Researcher: The target is a guanylate kinase/L-type calcium channel beta subunit domain-containing protein from Oscillospiraceae.

Target sequence: MKNIYLLAGPSGSGKSSVAHELTKRYGLKEVWSYTERPPRYDGEPGHIFVTPEQFDAAGKMCAFTLYDGYRYGVPESAIEENDIYVIDPAGIRYMWERYSGSKEVVVIAIYAPQEERAERMLERGDTPEAVKERLHFDVKEFENLHIMADAWFSNRNLEETVKAVYAYMMVKERWL

Starting antibody Fv, numbered sequentially along each chain: VH: DVQLQESGPSLVKPSQTLSLTCSVTGDSIGFYKYSWIRKFPGNRLEYMGYVFFDGSTGYNPSLKSRISITRDTSKNQYYLDLNSVTTEDTATYYCANINRGYWGQGTLVTVSA VL: DIVLTQSPATLSVTPGNSVSLSCRASQSVEPYFHWYQQKSHESPRLLIKFARNSLSGIPSRFSGSGSGTDFTLSINSVETEDFGMYFCQQLSISKSTFGGGTKLEIK

Folding the sequences together gives this model.
């Protein structure tokens, strides 16, 4: 695709499920972070596992964080090669600062009411205390999403949301 | 294709309420943020306020006692009401989805006795 | 209120030359900042969003730069269709403001 689509939303909005269905149904490519953390087992999904030397050689990072003593990052080449990236508002601001490649950056907000988000988190096995803490943290972290997003989708039905998001992407791609 | 079109009176008397409609085609207004902006003689732009995808609103504080923005999702329309107008409210009024870059053609409203 | 001051008020340029338009904010607004073009009898056209993000359909000769309070719209090799008004906008949920505009005209 000619654009990179950033999927953002608070915890329990279903943004990761939307991303998964987009890759599964339509063959879109999702950005995965590079990490120098060793995989826990052979074939561990969710990251591109590299040596520290490979991490240093990957070039300009458009996303970066340290967690548990290991570097995690997304090189600019990964943005150029892929279509969708599940990201938070801090990551969007970091990417706006750092990314200078060929794609237009398009921000898609995946929304759900707070009550539905809480129910989804409980159903995944999160404790009520963890859910309460996550909802509280999310208020601050996502307060500017109202300004940042190019489009909003209410995820009340996953299949309908995935179709609507893909239709939006196709309009954006064909207009070019 | 997405289109926005302003409609309403071109002439309003002082102290009356200015009422405008924005008709949206090609998108559902239930999923986006829609705004009113006006342009005064002399090319000064003023952001007036918005209605958000969940029906919530936010207004420019300089207008907050006089402005109301509402919507009707079944008609795919949103509205501006500006109370107690004066000749200083003479402007071209635009409806817009700013984040997506869609603007109406604008409608000139003259406030005159 | 966040005041946006655009300069110059009028900028005369010969087609083919490059120009830079300035917008200064009274306090930090980065990255919540847009650039628009408005030709006579037309609606505003969004050129650059969030200070530097390109939009599809906008010629690559338009670019945005700057940070904090100082922002620049650059037009490389101005074409005749580029003449008109240019506005900056800072974004907030309810109190967005615009600059006074820069008129780009043929020299």
């Amino acid at each position: 695709m000619k654009n990179i689509y950033l999927l953002a939303g608070p915890s329990g909005s279903g943004k990761s499920s939307v991303a998964h269905e987009l890759t599964k149904r339509y063959g879109l490519k999702e950005v995965w972070s590079y990490t120098e953390r060793p995989p826990r087992y052979d074939g561990e999904p969710g990251h591109i596992f590299v040596t520290p030397e490979q991490f240093d050689a990957a070039g300009k990072m458009c996303a970066f964080t340290l967690y548990d003593g290991y570097r995690y990052g997304v090189p600019e080449s990964a943005i150029e090669e892929n279509d969708i990236y599940v990201i938070d508002p801090a990551g969007i601001r970091y990417m706006w600062e750092r990314y200078s490649g060929s794609k237009e950056v398009v921000v898609i907000a995946i929304y759900a009411p707070q009550e539905e988000r809480a129910e989804r988190m409980l159903e995944r096995g999160d404790t009520p205390e963890a859910v309460k803490e996550r909802l509280h943290f999310d208020v601050k972290e996502f307060e500017n999403l109202h300004i940042m997003a190019d489009a909003w989708f209410s995820n009340r039905n996953l299949e309908e949301t995935v179709k609507a998001v893909y239709a939006y992407m196709m309009v954006k791609e064909r207009w070019l | 294709d997405v289109q926005l079109q302003e409609s309403g009176p071109s002439l309003v008397k002082p102290s009356q309420t200015l009422s405008l409609t924005c008709s949206v085609t090609g998108d559902s207004i239930g999923f986006y943020k829609y705004s009113w902006i006006r342009k005064f003689p002399g090319n000064r732009l003023e952001y007036m306020g918005y209605v958000f995808f969940d029906g919530s609103t936010g207004y420019n504080p300089s207008l907050k006692s006089r402005i109301s923005i509402t919507r009707d999702t079944s008609k795919n329309q949103y509205y501006l009401d500006l109370n107690s107008v004066t000749t200083e409210d003479t402007a071209t009024y635009y409806c817009a989805n700013i984040n997506r870059g869609y603007w109406g053609q604008g409608t000139l409203v003259t406030v005159s006795a | 209120d966040i005041v946006l001051t655009q300069s110059p008020a009028t900028l005369s340029v010969t087609p083919g030359n490059s120009v830079s338009l300035s917008c200064r904010a009274s306090q930090s607004v980065e990255p919540y900042f847009h650039w628009y073009q408005q030709k006579s009898h037309e609606s505003p056209r969004l050129l650059i969003k969030f200070a530097r993000n390109s939009l599809s359909g906008i010629p690559s000769r338009f670019s945005g730069s700057g940070s904090g309070t100082d922002f620049t719209l650059s037009i490389n090799s101005v074409e005749t269709e580029d003449f008109g008004m240019y506005f900056c906008q800072q974004l907030s949920i309810s109190k967005s403001t615009f600059g006074g505009g820069t008129k780009l005209e043929i020299k």

Modeller: All structures and binding changes here are computed predictions, not laboratory measurements.

Researcher: What does heavy-chain Ile29→Tyr do? The isoleucine has no stable contact with the target.

Modeller: This candidate is predicted to bind more tightly and becomes the incumbent, the design that further mutations build on. The tyrosine rests against Ala167 and Tyr168 on a target helix, so its longer aromatic side chain probably reaches a hydrophobic surface that isoleucine misses.

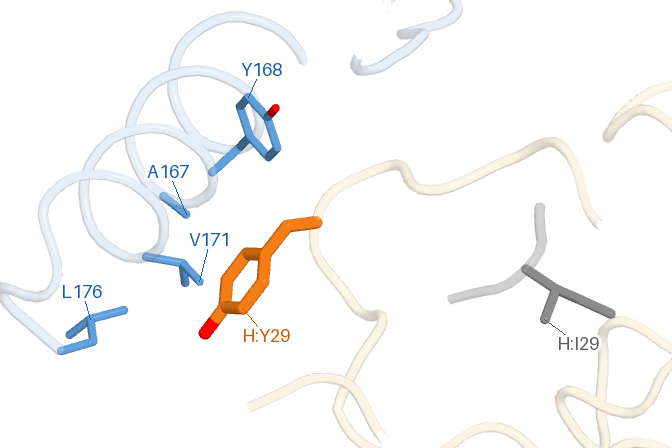
Heavy-chain Ile29→Tyr near target Ala167, Tyr168 and Val171, with the old side chain gray, the new one orange and target residues blue. The close-ups each come from a single predicted structure, whose polar contacts are dashed; some don't hold up in repeat predictions, and the text doesn't count them.

Researcher: What about heavy-chain Tyr32→Phe with light-chain Leu55→Tyr? The original tyrosine hydrogen-bonds to the backbone of target Ala149 and contacts Ala151 and Trp152, while the leucine grazes target Glu104.

Modeller: The pair is computed to be strongly unfavorable and is dropped. No reliable binding arrangement emerges, so the cost could lie in the lost heavy-chain hydroxyl, the added light-chain bulk, or both.

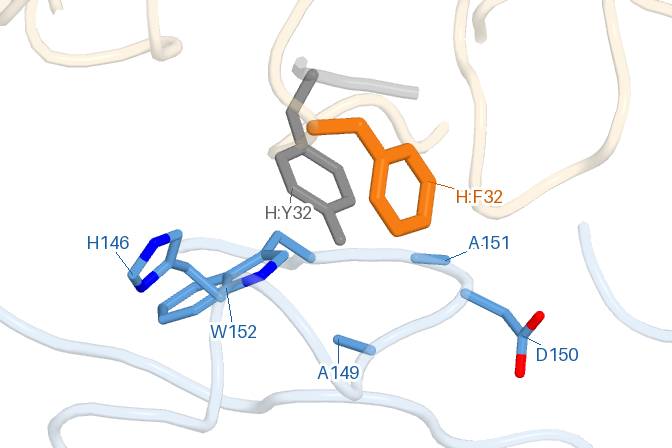
Heavy-chain Tyr32→Phe overlaid on the earlier pose, near target Ala149, Ala151 and Trp152.

Researcher: How does heavy-chain Phe31→Glu fare alongside light-chain Asn53→Gln and Ser54→Leu? On the target, the phenylalanine brushes Tyr168, the asparagine lies against Trp96, and the serine skims Lys103 and Glu104.

Modeller: Together they are computed to be favorable, and all three are kept. The glutamine stays against target Trp96, while the other two make no lasting contact. Heavy-chain Arg100 gains a hydrogen bond to the backbone of target Asp150, but the light chain loses polar links to target Glu104 and Val105. That trade does not clearly explain the gain.

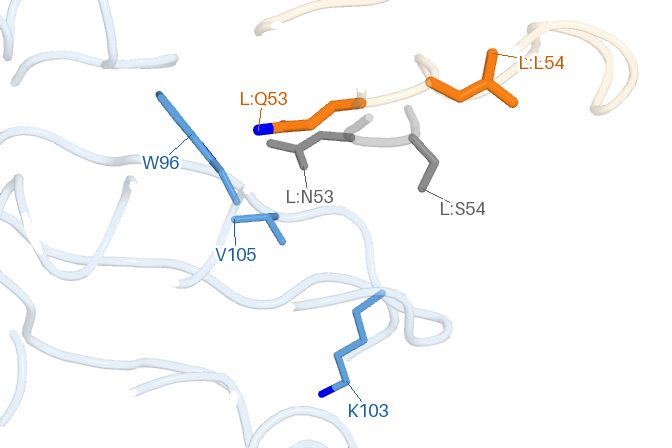
Light-chain Asn53→Gln and Ser54→Leu with target Trp96, Lys103 and Val105.

Researcher: And heavy-chain Phe52→His plus Arg100→Lys? The phenylalanine sits against target His146 and Trp152, and the arginine makes that bond to Asp150.

Modeller: Binding is predicted to be weaker, so the incumbent stays. The histidine retains only target Trp152, and the lysine loses the hydrogen bond. A smaller, more polar ring and the missing guanidinium group could each contribute.

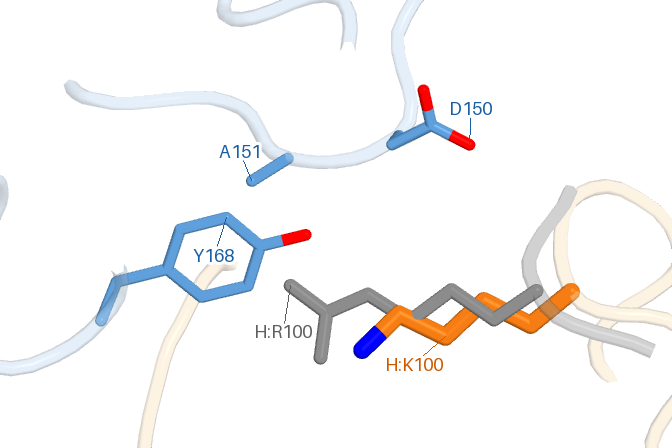
Heavy-chain Arg100→Lys with target Asp150, Ala151 and Tyr168.

Researcher: Light-chain Ser56 only just reaches target Glu104. What happens with Ser56→Ala?

Modeller: Predicted binding is essentially unchanged, and the incumbent keeps its serine. Alanine makes no persistent contact, suggesting that the hydroxyl contributes little at this edge of the interface.

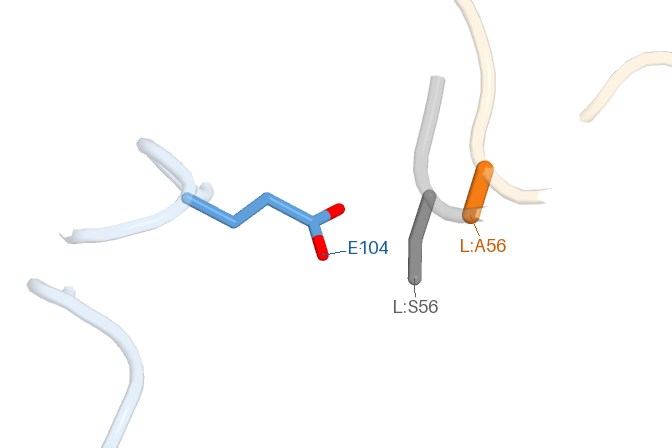
Light-chain Ser56→Ala with target Glu104.

Researcher: Suppose light-chain Ser56→Arg comes with light-chain Leu91→Tyr, replacing a leucine that touches target Ile147.

Modeller: That candidate is predicted to bind much more weakly and is discarded. It has no dependable placement on the target. Tyrosine might crowd the space beside target Ile147, but the arginine's effect cannot be separated out.

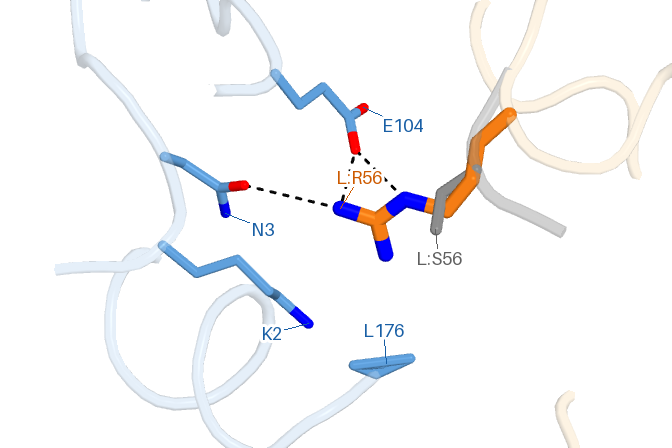
Light-chain Ser56→Arg with target Lys2, Asn3, Glu104 and Leu176.

Researcher: What of heavy-chain Tyr29→Ile and Phe52→Leu? The tyrosine covers target Ala167, Tyr168 and Val171, and the phenylalanine meets target His146 and Trp152.

Modeller: The combination is computed to be highly unfavorable, leaving the incumbent in place. Its binding geometry is uncertain. Removing two aromatic rings plausibly costs too much packing, though this pair does not show each one's share.

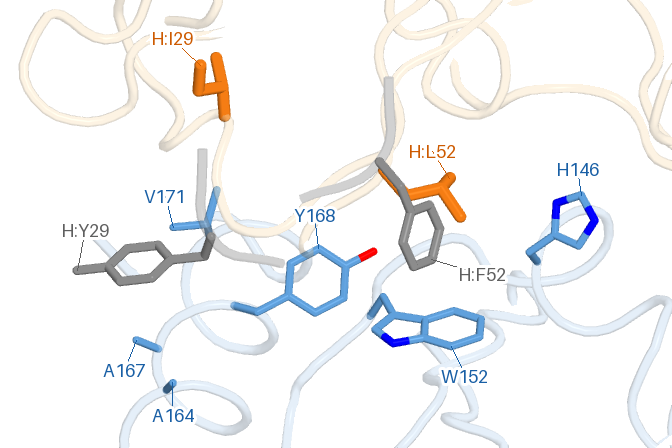
Heavy-chain Tyr29→Ile and Phe52→Leu overlaid on the earlier pose, near target His146, Trp152, Ala167 and Tyr168.

Researcher: Consider heavy-chain Gly30→His with light-chain Phe50→Tyr. The glycine shares a backbone-to-backbone hydrogen bond with target Trp152, and the phenylalanine nestles against target Trp96, Ile147 and Met148.

Modeller: Much weaker binding is predicted, and neither is kept. The histidine finds no stable contact, and heavy-chain Tyr32 loses its hydrogen bonds to the target backbone. The new tyrosine bonds to the backbone of target Ile147 and Met148 but gives up packing against Ile147. Histidine may fit the loop poorly, or the hydroxyl may displace a well-seated ring.

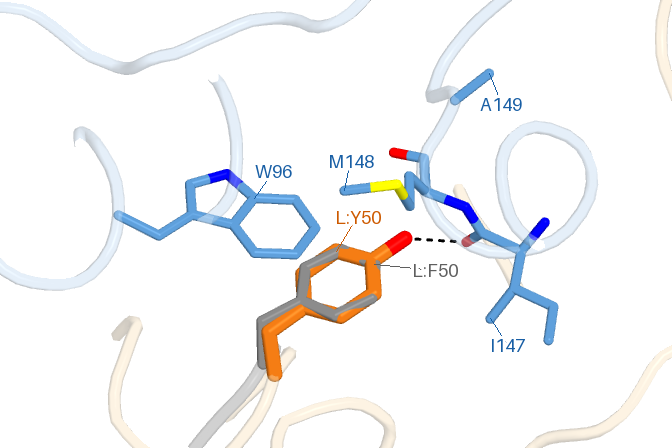
Light-chain Phe50→Tyr with target Trp96, Ile147, Met148 and Ala149.

Researcher: How about heavy-chain Tyr29→Arg and Gly30→Ala? These replace the ring on target Ala167, Tyr168 and Val171, and the glycine bonded to target Trp152.

Modeller: This pair is computed to be unfavorable, so the incumbent holds. Arginine contacts target Ala164 instead of the tyrosine's patch. Alanine meets target Phe153 and Tyr168, and the backbone bond with Trp152 passes to heavy-chain Glu31. The likelier cost is exchanging an aromatic ring for a flexible, charged side chain on a hydrophobic surface.

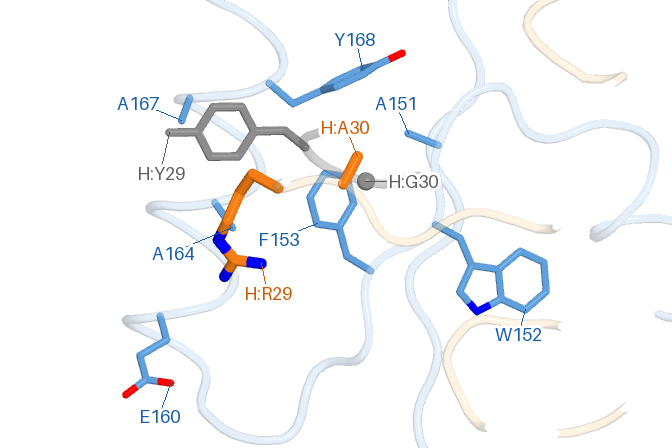
Heavy-chain Tyr29→Arg and Gly30→Ala with target Trp152, Phe153, Ala164 and Tyr168.

Researcher: What does heavy-chain Tyr29→Ile do alone, at that same helical patch?

Modeller: The reversion is predicted to bind far more weakly, and tyrosine stays. The candidate cannot be placed reliably on the target. As a single mutation, it supports the idea that this ring is an anchor.

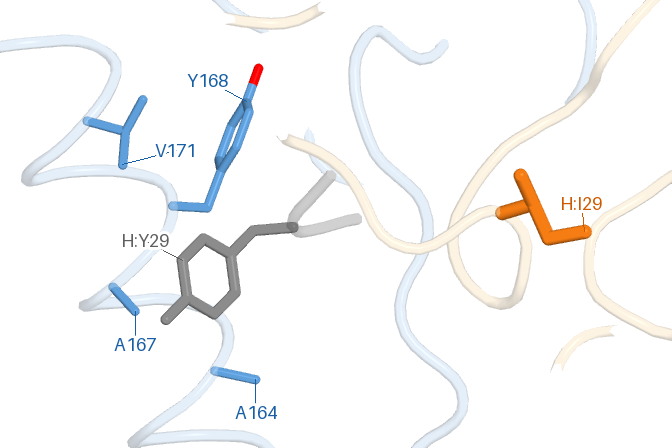
Heavy-chain Tyr29→Ile overlaid on the earlier pose, near target Ala167, Tyr168 and Val171.

Researcher: And heavy-chain Tyr32→Leu? This tyrosine bonds to the backbone of target His146 and Ala149, and lies against both as well as Ala151 and Trp152.

Modeller: It is computed to be strongly unfavorable and is not retained. Leucine makes only glancing contact with target Asp150 and Trp152. It probably lacks the reach and flat surface needed to fill this site.

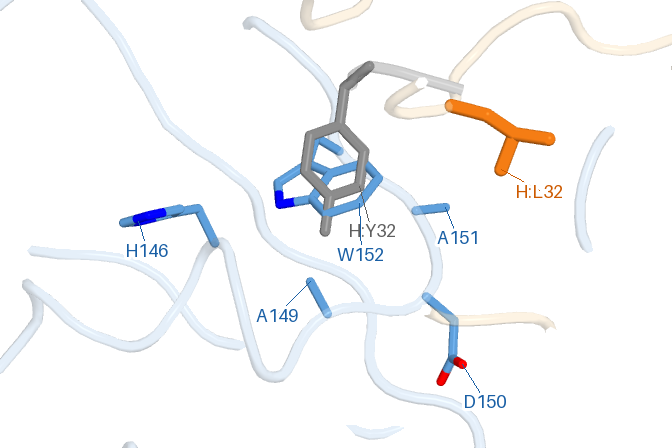
Heavy-chain Tyr32→Leu with target His146, Ala149, Asp150 and Trp152.

Researcher: What happens when heavy-chain Gly30→Ala accompanies light-chain Glu30→Ser? The glycine has its backbone bond to target Trp152, and the glutamate has no regular target partner.

Modeller: This candidate is predicted to bind more tightly and becomes the incumbent. Alanine again contacts target Phe153 and Tyr168, with heavy-chain Glu31 taking over the Trp152 bond. Heavy-chain Tyr32 exchanges its backbone bonds for packing against target Tyr168, so those bonds appear dispensable. The serine makes no stable contact, which points to the added methyl group reseating the loop, although removing the light-chain charge could also matter.

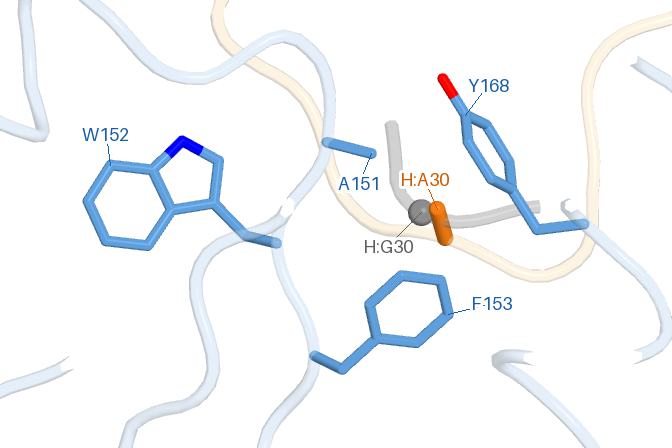
Heavy-chain Gly30→Ala with target Ala151, Trp152, Phe153 and Tyr168.

Researcher: How do heavy-chain Phe52→Tyr and light-chain Arg52→Val fare? The phenylalanine contacts target His146 and Trp152, while the arginine bonds to the backbone of target Trp96, Glu97 and Tyr99.

Modeller: They are computed to be very unfavorable, and both are dropped. The tyrosine keeps only target His146, and valine has no lasting contact. Valine's side chain cannot donate hydrogen bonds at that helix end, a likely cost, but the lost packing on target Trp152 may count too.

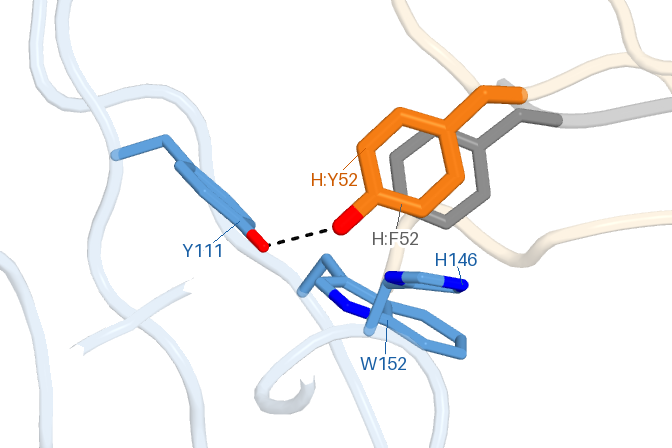
Heavy-chain Phe52→Tyr with target Tyr111, His146 and Trp152.

Researcher: What about light-chain Tyr32→Val? The tyrosine hydrogen-bonds to target Arg93 and rests on Ile147 and Met148.

Modeller: Far weaker binding is predicted, so the incumbent stands. No trustworthy pose emerges, but valine is presumably too short to cover that patch, and it has no hydroxyl for target Arg93.

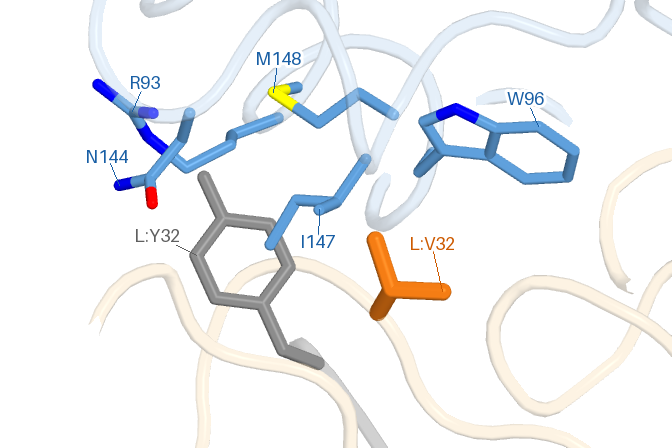
Light-chain Tyr32→Val with target Arg93, Ile147 and Met148.

Researcher: Which design comes out best overall?

Modeller: The incumbent, carrying heavy-chain Ile29→Tyr, Gly30→Ala and Phe31→Glu with light-chain Glu30→Ser, Asn53→Gln and Ser54→Leu. It is predicted to bind much more tightly than the start, with a confidently modelled interface.

Final sequence: VH: DVQLQESGPSLVKPSQTLSLTCSVTGDSYAEYKYSWIRKFPGNRLEYMGYVFFDGSTGYNPSLKSRISITRDTSKNQYYLDLNSVTTEDTATYYCANINRGYWGQGTLVTVSA VL: DIVLTQSPATLSVTPGNSVSLSCRASQSVSPYFHWYQQKSHESPRLLIKFARQLLSGIPSRFSGSGSGTDFTLSINSVETEDFGMYFCQQLSISKSTFGGGTKLEIK

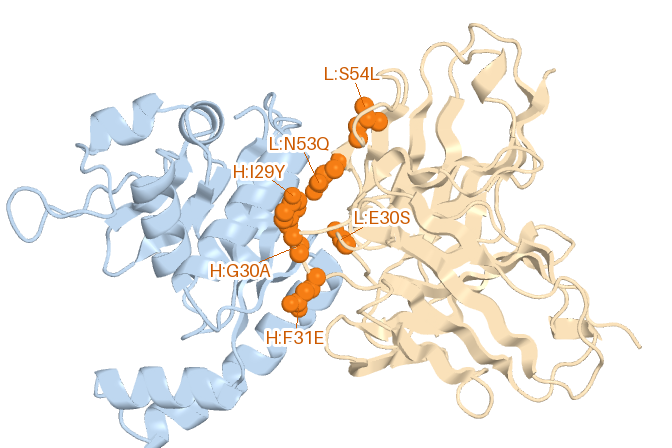
The final complex, with the target pale blue, the binder pale orange and side chains that differ from the start as orange spheres.

Researcher: What does this target want from a binder?

Modeller: The predictions favor aromatic rings on its hydrophobic patches. Single mutations support three tyrosines: heavy-chain Tyr29 on the target helix around Tyr168, heavy-chain Tyr32 against target Ala151 and Tyr168, and light-chain Tyr32 on target Ile147 and Met148.

Combined mutations give less certain support to a small alanine at heavy-chain 30, phenylalanines at heavy-chain 52 and light-chain 50, leucine at light-chain 91, and arginine at light-chain 52 to bond with the target backbone. Light-chain Lys49 forms a salt bridge with target Asp150, though no candidate tests it.

The predictions disfavor replacing the three tyrosines with aliphatic side chains. More tentatively, they argue against bulk at heavy-chain 30 and against making either phenylalanine more polar, even when that adds hydrogen bonds.